User: Which surface of the Candidatus Hydrogenedentes nucleoid-associated protein BWX80_02091 does this nanobody cover?

Target: MLKGLGDIGKMGGIIKQALEMKSRIEELKQKLADEIVEFSVAEEVTVTVNGNLDVLSVKIKEELLRNEDVDTVEAILCAAVNGAVGKARDMVKAKMTELTGNVDIPGLM

Starting nanobody: QLQLVESGGGLVQAGGSMRLSCAASRNAGFTWQGWHRQAPGKQRELVAKIINGRPKYADSVKGRFTISRDNTKNTVYLQMNSLKVEDTAVYYCAAIESSSYQLYWGQGTQVTVSS

A model of the two together, with the target as the first chain:
């Protein structure tokens, strides 16, 4: 409830700050695709993921495929993908915390 | 860091039995646990594993070896029965930790089967 001209001016300043924050968040979201992390399991499988959580590459050493059955290869792959996705989430969380000053904004990740 | 420590190796006569243990240095969850072995002059080979709660075995040890886990002790066991001279190797345990998704190896324990 506004209580005169001073309250209207304070509300306008709050709205301006909210719009600027929204703009900065949108700019960060557009840049997240270019932020890439890498995770490896035992140097056998390496996965890269960007800030949108897109898996960009999966590299598997040929000797892993020769020396292990498919169930073991799949377990290592799952670990590598989950590790890379987790690392990407942590990177995005750190960037959002830096931008918003510890405000948790639902729906950003 | 998580460490895996094998124990229980040693000298045993052919036809005998031996149990190997692999203890984790702290409480940890694992998505994959297994035993490998390497005989002199040979490549490392998988012996047994637990994946998705199911044990699986190399053909060379089926019916003779049993892998099991005691979660209260953070320990994986390999029970080896009807041992043969060709089972002589350094046995390594390995595991993928569910919290870090990293693969860890133990330092190995020697098993020697004499005729």
């Amino acid at each position: 409830m506004l209580k005169g001209l001073g309250d209207i001016g304070k509300m306008g300043g709050i709205i301006k700050q909210a719009l600027e924050m929204k703009s900065r968040i949108e700019e960060l979201k557009q840049k997240l695709a270019d932020e890439i992390v890498e995770f490896s399991v035992a140097e056998e499988v390496t996965v890269t993921v960007n800030g949108n959580l897109d898996v960009l590459s999966v590299k598997i050493k040929e000797e892993l495929l020769r020396n292990e059955d498919v169930d073991t290869v799949e377990a290592i792959l799952c670990a590598a993908v989950n590790g890379a996705v987790g690392k990407a989430r942590d990177m995005v969380k750190a960037k959002m915390t830096e931008l918003t000053g510890n405000v948790d904004i639902p729906g950003l990740m | 860091q998580l460490q895996l420590v094998e124990s229980g190796g040693g000298l045993v006569q052919a036809g005998g039995s031996m149990r190997l243990s692999c203890a984790a240095s702290r409480n940890a969850g694992f998505t994959w646990q297994g035993w490998h072995r390497q005989a002199p002059g040979k490549q490392r080979e998988l012996v047994a594993k637990i994946i998705n709660g199911r044990p699986k075995y190399a053909d060379s040890v089926k019916g003779r070896f049993t892998i099991s886990r005691d979660n209260t002790k953070n320990t994986v066991y390999l029970q080896m029965n009807s041992l043969k001279v060709e089972d002589t190797a350094v046995y390594y345990c390995a595991a993928i930790e569910s919290s870090s998704y990293q693969l860890y190896w133990g330092q190995g324990t020697q098993v020697t089967v004499s005729s």

Advisor: It covers a helical face, including target Ala75, Ile76 and Ala79, and a neighboring strand bearing Phe39 and Ser40, mostly through its CDR3 loop. All structures and binding effects here are computed, not measured. Numbering runs sequentially along each chain rather than by an antibody scheme, and each design modifies the best so far, the parent sequence.

User: Binder Tyr101, in CDR3, lies against target Phe39, Ala79, Asn82 and Gly83. In what direction, if any, would Tyr101Leu move binding?

Advisor: Predicted binding stays about level, so the parent sequence stands. No reliable pose emerges to show how leucine compensates for the ring.

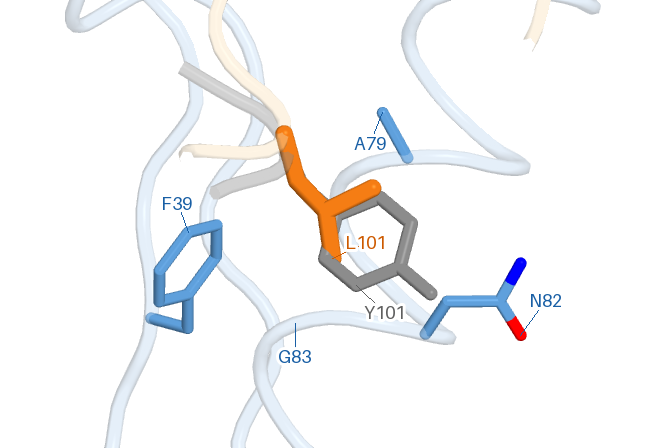
Tyr101Leu, with the old side chain gray, the new one orange, and target Phe39, Ala79, Asn82 and Gly83 blue. Throughout, dashed lines are the polar contacts of just the one model drawn; the description keeps to bonds found in a majority of the models.

User: Binder Lys56 has no stable partner, Ser100 grazes target Phe39, and binder Gln102 hydrogen-bonds to target Ser40's backbone. Is binding lower or higher after Lys56His/Ser100Tyr/Tyr101Met/Gln102Phe?

Advisor: Neither; it is predicted to be essentially the same, and nothing is kept. The pose changes: Met101 touches target Ala75 and Cys78 and makes a backbone hydrogen bond to Asn82, which binder Phe102 also touches. His56 and Tyr100 lack steady contacts. The new packing may offset the old.

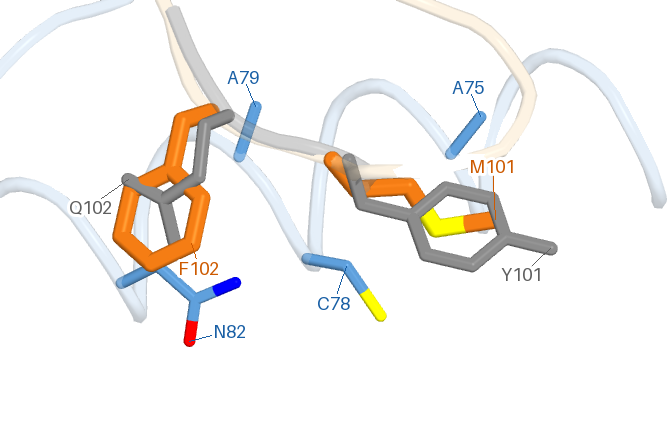
Tyr101Met/Gln102Phe near target Ala75, Cys78, Ala79 and Asn82, with the old binder superimposed on the new pose.

User: Binder Trp32, in CDR1, rests on target Ala75, while binder Lys56 is unengaged. True or false: Trp32Ser/Lys56Arg strengthens binding.

Advisor: False; computed binding weakens. The pose is uncertain. Losing tryptophan's broad nonpolar face is a plausible cause, though neither substitution is isolated.

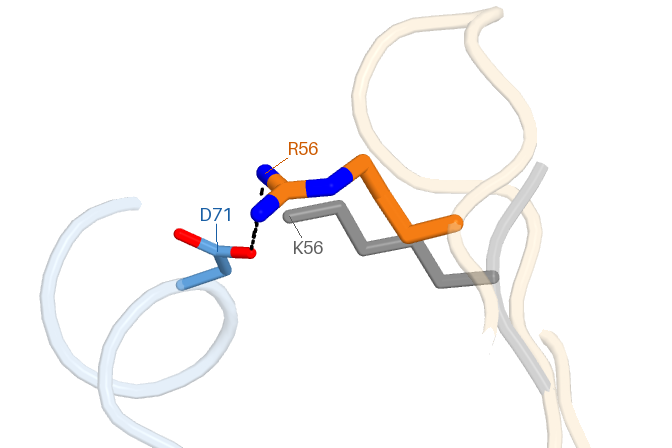
Lys56Arg beside target Asp71.

User: Binder Ile96 contacts target Ala75, Ile76 and Ala79, next to the patch under binder Tyr101. Ile96Tyr/Tyr101Thr would impair recognition. True?

Advisor: True, recognition is predicted to suffer. The new contacts are unresolved, but tyrosine may crowd the helix, or threonine may cover too little of it.

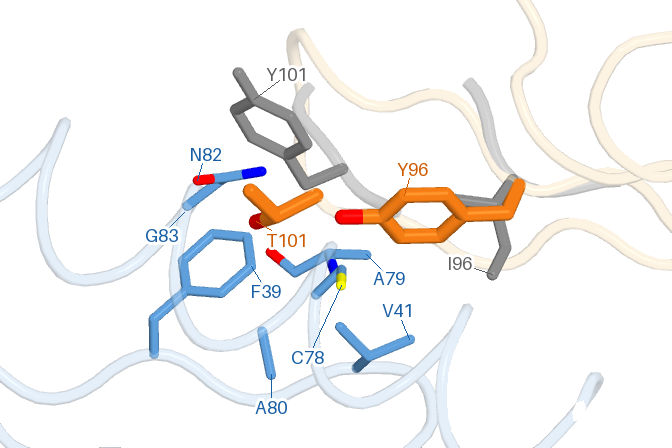
Ile96Tyr/Tyr101Thr overlaid on the earlier pose, near target Phe39, Val41, Ala79 and Asn82.

User: Binder Lys49, in CDR2, only brushes target Asp71. Does Lys49Phe enhance binding?

Advisor: No, it reduces modelled binding, and no dependable pose results. The target's Asp69 and Asp71 make this region acidic, which probably suits a positive charge better than a nonpolar ring.

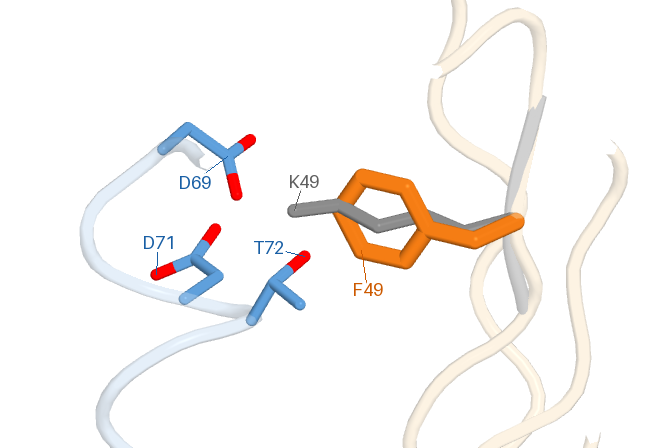
Lys49Phe overlaid on the earlier pose, near target Asp69, Asp71 and Thr72.

User: Binder Tyr101 spans target Phe39 and the helix. Would swapping the parent sequence for the Tyr101Val variant improve our hit?

Advisor: No, it is a predicted setback, with uncertain placement. Since leucine is tolerated, valine may be too short, or branch too near the backbone.

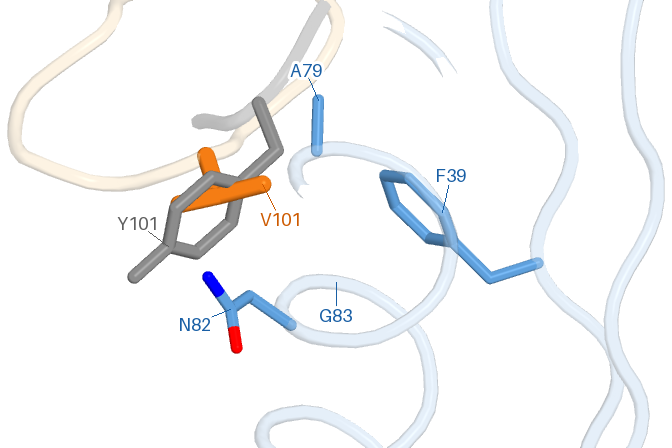
Tyr101Val with target Phe39, Ala79, Asn82 and Gly83.

User: Binder Trp32 and Tyr101 touch the target helix, whereas Ile51 and Lys56 have no regular partners. Which way, if any, would Trp32Phe/Ile51Thr/Lys56Asn/Tyr101Met move binding?

Advisor: Downward, by prediction. No clear pose explains it. Shrinking both aromatic side chains may cost packing, but no single substitution can be blamed.

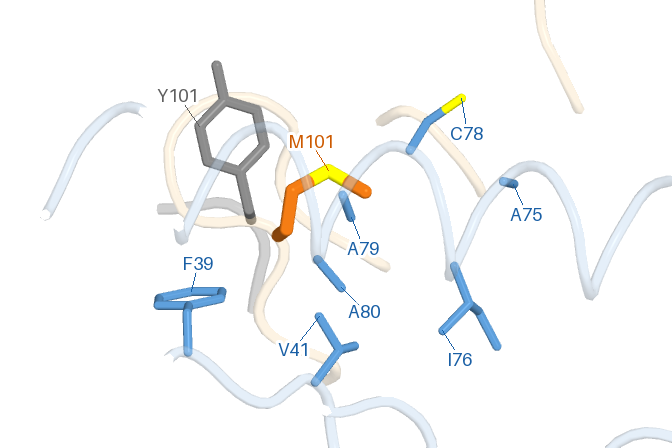
Tyr101Met overlaid on the earlier pose, near target Phe39, Val41, Ala75 and Ala79.

User: Binder Gly53 and Arg54, in CDR2, make no lasting target contact. Is binding lower or higher after Gly53Asp/Arg54Glu?

Advisor: Higher, as modelled, and both substitutions enter the parent sequence. Neither new residue steadily touches the target, and binder Arg44 loses its salt bridge to target Glu68. These changes do not explain the gain, which may be indirect.

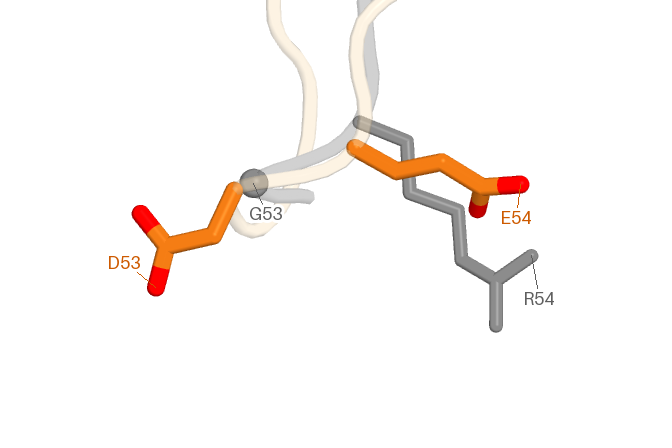
Gly53Asp/Arg54Glu, with no target residue near enough to draw.

User: Binder Ser100 skims target Phe39, while binder Gln102 now leans on that ring and bonds to target Ser40's backbone. True or false: Ser100Arg/Gln102Pro strengthens binding.

Advisor: False; predicted binding is far weaker. The pose is unresolved. Proline cannot donate a hydrogen bond and constrains the loop, so it may disrupt the strand contact, although arginine could contribute.

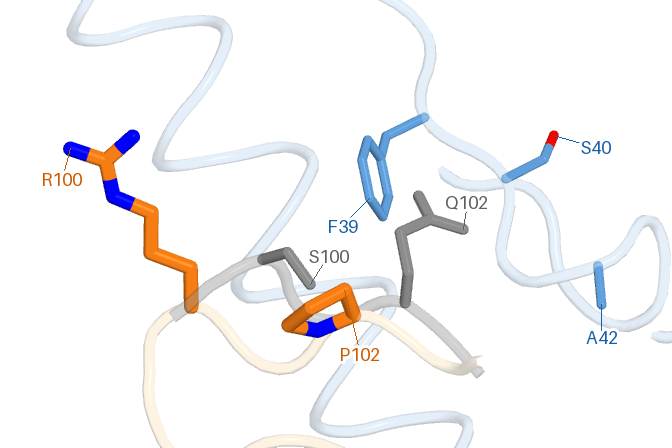
Ser100Arg/Gln102Pro with target Phe39, Ser40 and Ala42.

User: Binder Lys49 now forms salt bridges with target Asp69 and Asp71 and a hydrogen bond with Thr72. Binder Ser100 and Tyr101 sit as before, and Leu103 touches target Ala42. Lys49Asp/Ser100Leu/Tyr101Asn/Leu103Phe would impair recognition. True?

Advisor: True, and the predicted loss is large. With no trustworthy pose, repulsion between binder Asp49 and the target aspartates is one possible cause, and disturbed CDR3 packing another.

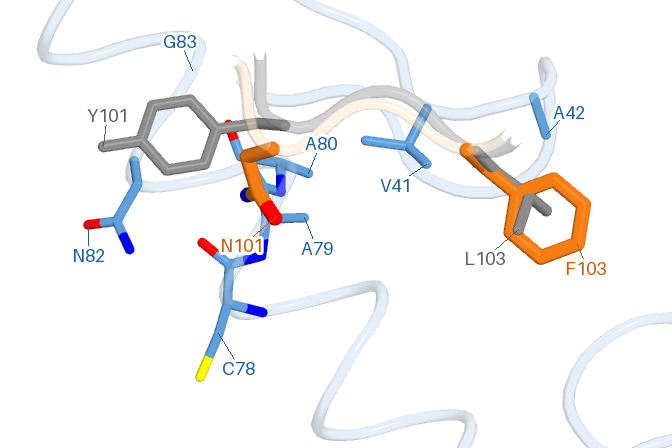
Tyr101Asn/Leu103Phe overlaid on the earlier pose, near target Val41, Ala42, Ala79 and Asn82.

User: Binder Ile51 now touches target Asp71, binder Pro55 and Ser98 lack steady partners, and Tyr101 holds its usual patch. Does Ile51Asp/Pro55Ile/Ser98Ala/Tyr101His enhance binding?

Advisor: Yes, it enhances predicted binding and becomes the parent sequence. His101 keeps tyrosine's partners, while the other new residues make no stable contact. Binder His36 gains a hydrogen bond to target Thr72, Gln43 gains one to target Arg66's backbone, and Arg44 regains target Glu68. Binder Trp32, His36 and Lys49 lose contacts with target Thr72, Glu68 and Asp69, respectively. The framework may sit better, but credit belongs to the whole set.

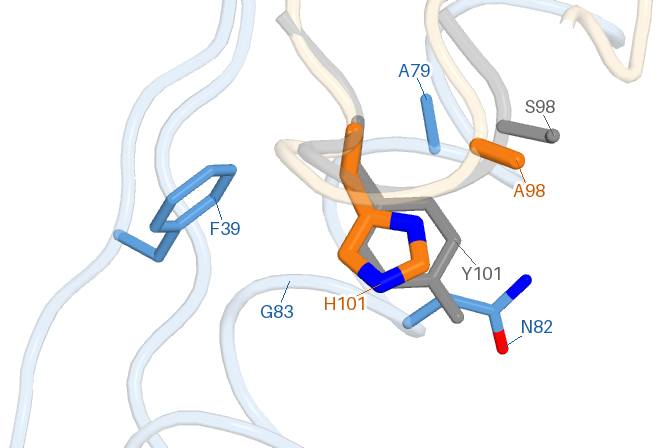
Ser98Ala/Tyr101His with target Phe39, Ala79, Asn82 and Gly83.

User: Binder His101 covers target Phe39, Ala79, Asn82 and Gly83. Would adopting His101Ala improve our hit?

Advisor: No, it is a large computed setback, without a settled pose. A methyl group probably cannot fill the space the ring occupies.

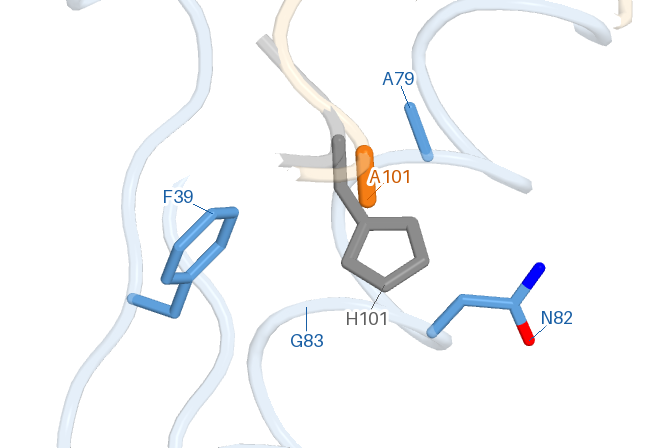
His101Ala with target Phe39, Ala79, Asn82 and Gly83.

User: Unlike His101, binder Gln33, Ala98 and Ser99 have no consistent target contact. In what direction, if any, would Gln33Asp/Ala98Lys/Ser99Gly/His101Tyr move binding?

Advisor: Sharply downward in the prediction, with the contacts unclear. Tyrosine fits earlier parent sequences, so the new charges, glycine's flexibility or the changed background may be responsible.

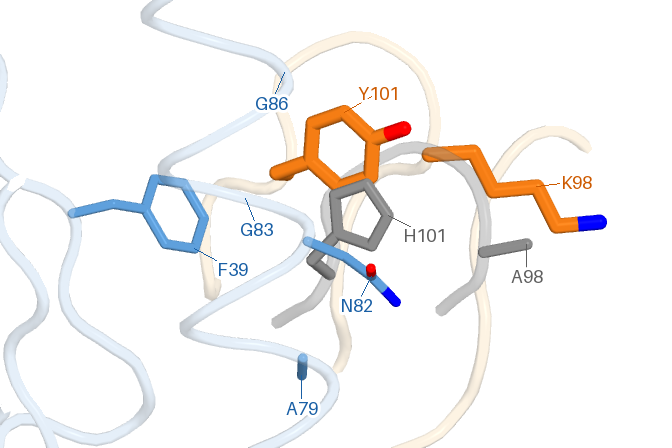
Ala98Lys/His101Tyr with target Phe39, Ala79, Asn82, Gly83 and Gly86.

User: Binder His101 bridges helix and strand, and Gln102 bonds to target Ser40's backbone. Is binding lower or higher after His101Thr/Gln102His?

Advisor: Much lower, as computed. No pose is dependable. Small, branched threonine may pack poorly, as valine seems to, but replacing glutamine could also matter.

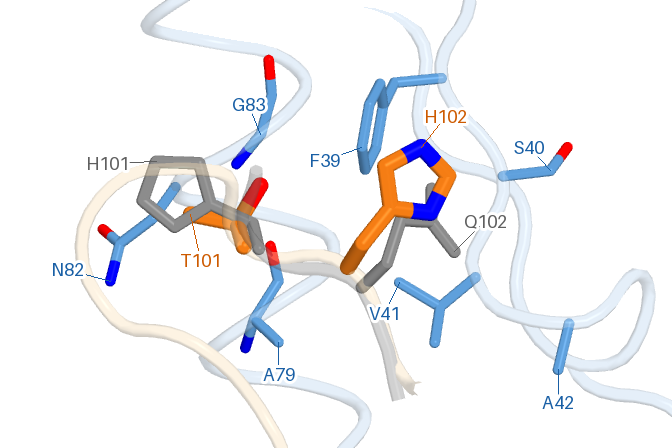
His101Thr/Gln102His with target Phe39, Ser40, Ala42, Ala79 and Asn82.

User: Binder Leu103, in CDR3, now rests against target Ile76. True or false: Leu103Ile strengthens binding.

Advisor: True, predicted binding improves, and the parent sequence takes it. Ile103 touches target Val41 as well as Ile76, and binder Trp105 gains contact with target Thr72. Moving the branch point seems to fit this nonpolar spot better without adding bulk.

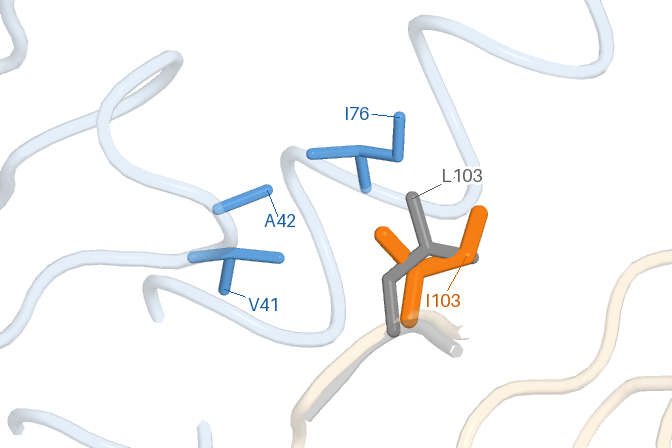
Leu103Ile with target Val41, Ala42 and Ile76.

User: Binder His101 still meets target Phe39, Ala79, Asn82 and Gly83. His101Ile would impair recognition. True?

Advisor: True, recognition is expected to be severely impaired. Placement is uncertain, but like valine and threonine, isoleucine branches at its beta carbon, which may keep it from lying flat here.

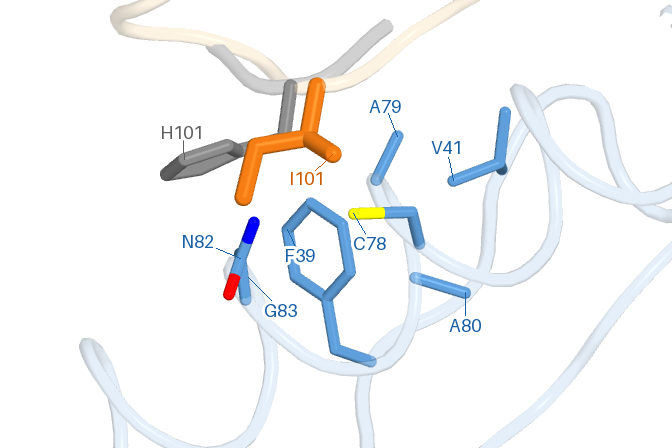
His101Ile overlaid on the earlier pose, near target Phe39, Val41, Ala79 and Asn82.

User: Which design is best overall?

Advisor: The one carrying Ile51Asp/Gly53Asp/Arg54Glu/Pro55Ile/Ser98Ala/Tyr101His/Leu103Ile. It is predicted to bind far better than the start, with moderate confidence in its interface.

Final nanobody: QLQLVESGGGLVQAGGSMRLSCAASRNAGFTWQGWHRQAPGKQRELVAKIDNDEIKYADSVKGRFTISRDNTKNTVYLQMNSLKVEDTAVYYCAAIEASSHQIYWGQGTQVTVSS

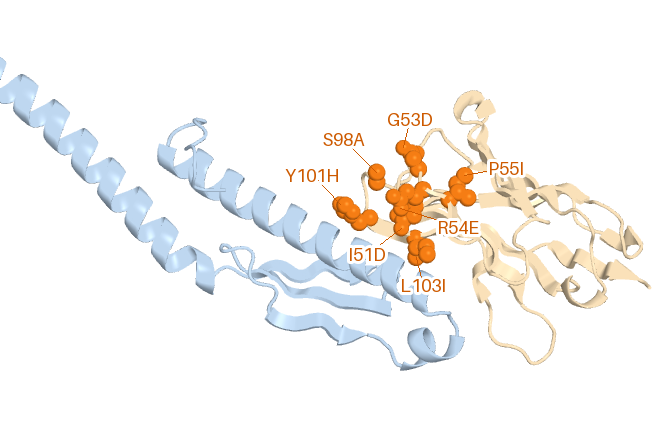
The final complex, with the target pale blue, the binder pale orange, and side chains that differ from the start as orange spheres.

User: What does this target want from a binder?

Advisor: The predictions favor a CDR3 fitted closely to helix and strand. That means a flat ring, histidine or tyrosine, at 101 over target Phe39 and Ala79, and isoleucine at 103 against target Val41 and Ile76. They also support keeping binder Trp32 and Ile96 as nonpolar cover for target Ala75, and binder Gln102 for hydrogen bonds to the target backbone, though none of these is varied alone.

Around the acidic region, the favored design uses polar partners: binder His36, Gln43, Arg44 and Lys56 meet target Thr72, Arg66, Glu68 and Asp71, respectively. Framework Leu46 and Trp105 add packing, and acidic residues are accepted at CDR2 positions without steady contact.

The predictions disfavor tiny or beta-branched side chains at 101, although leucine is tolerated in the starting sequence. They also disfavor trading binder Lys49 for phenylalanine and, judging only from combined substitutions, aspartate at 49 or proline at 102.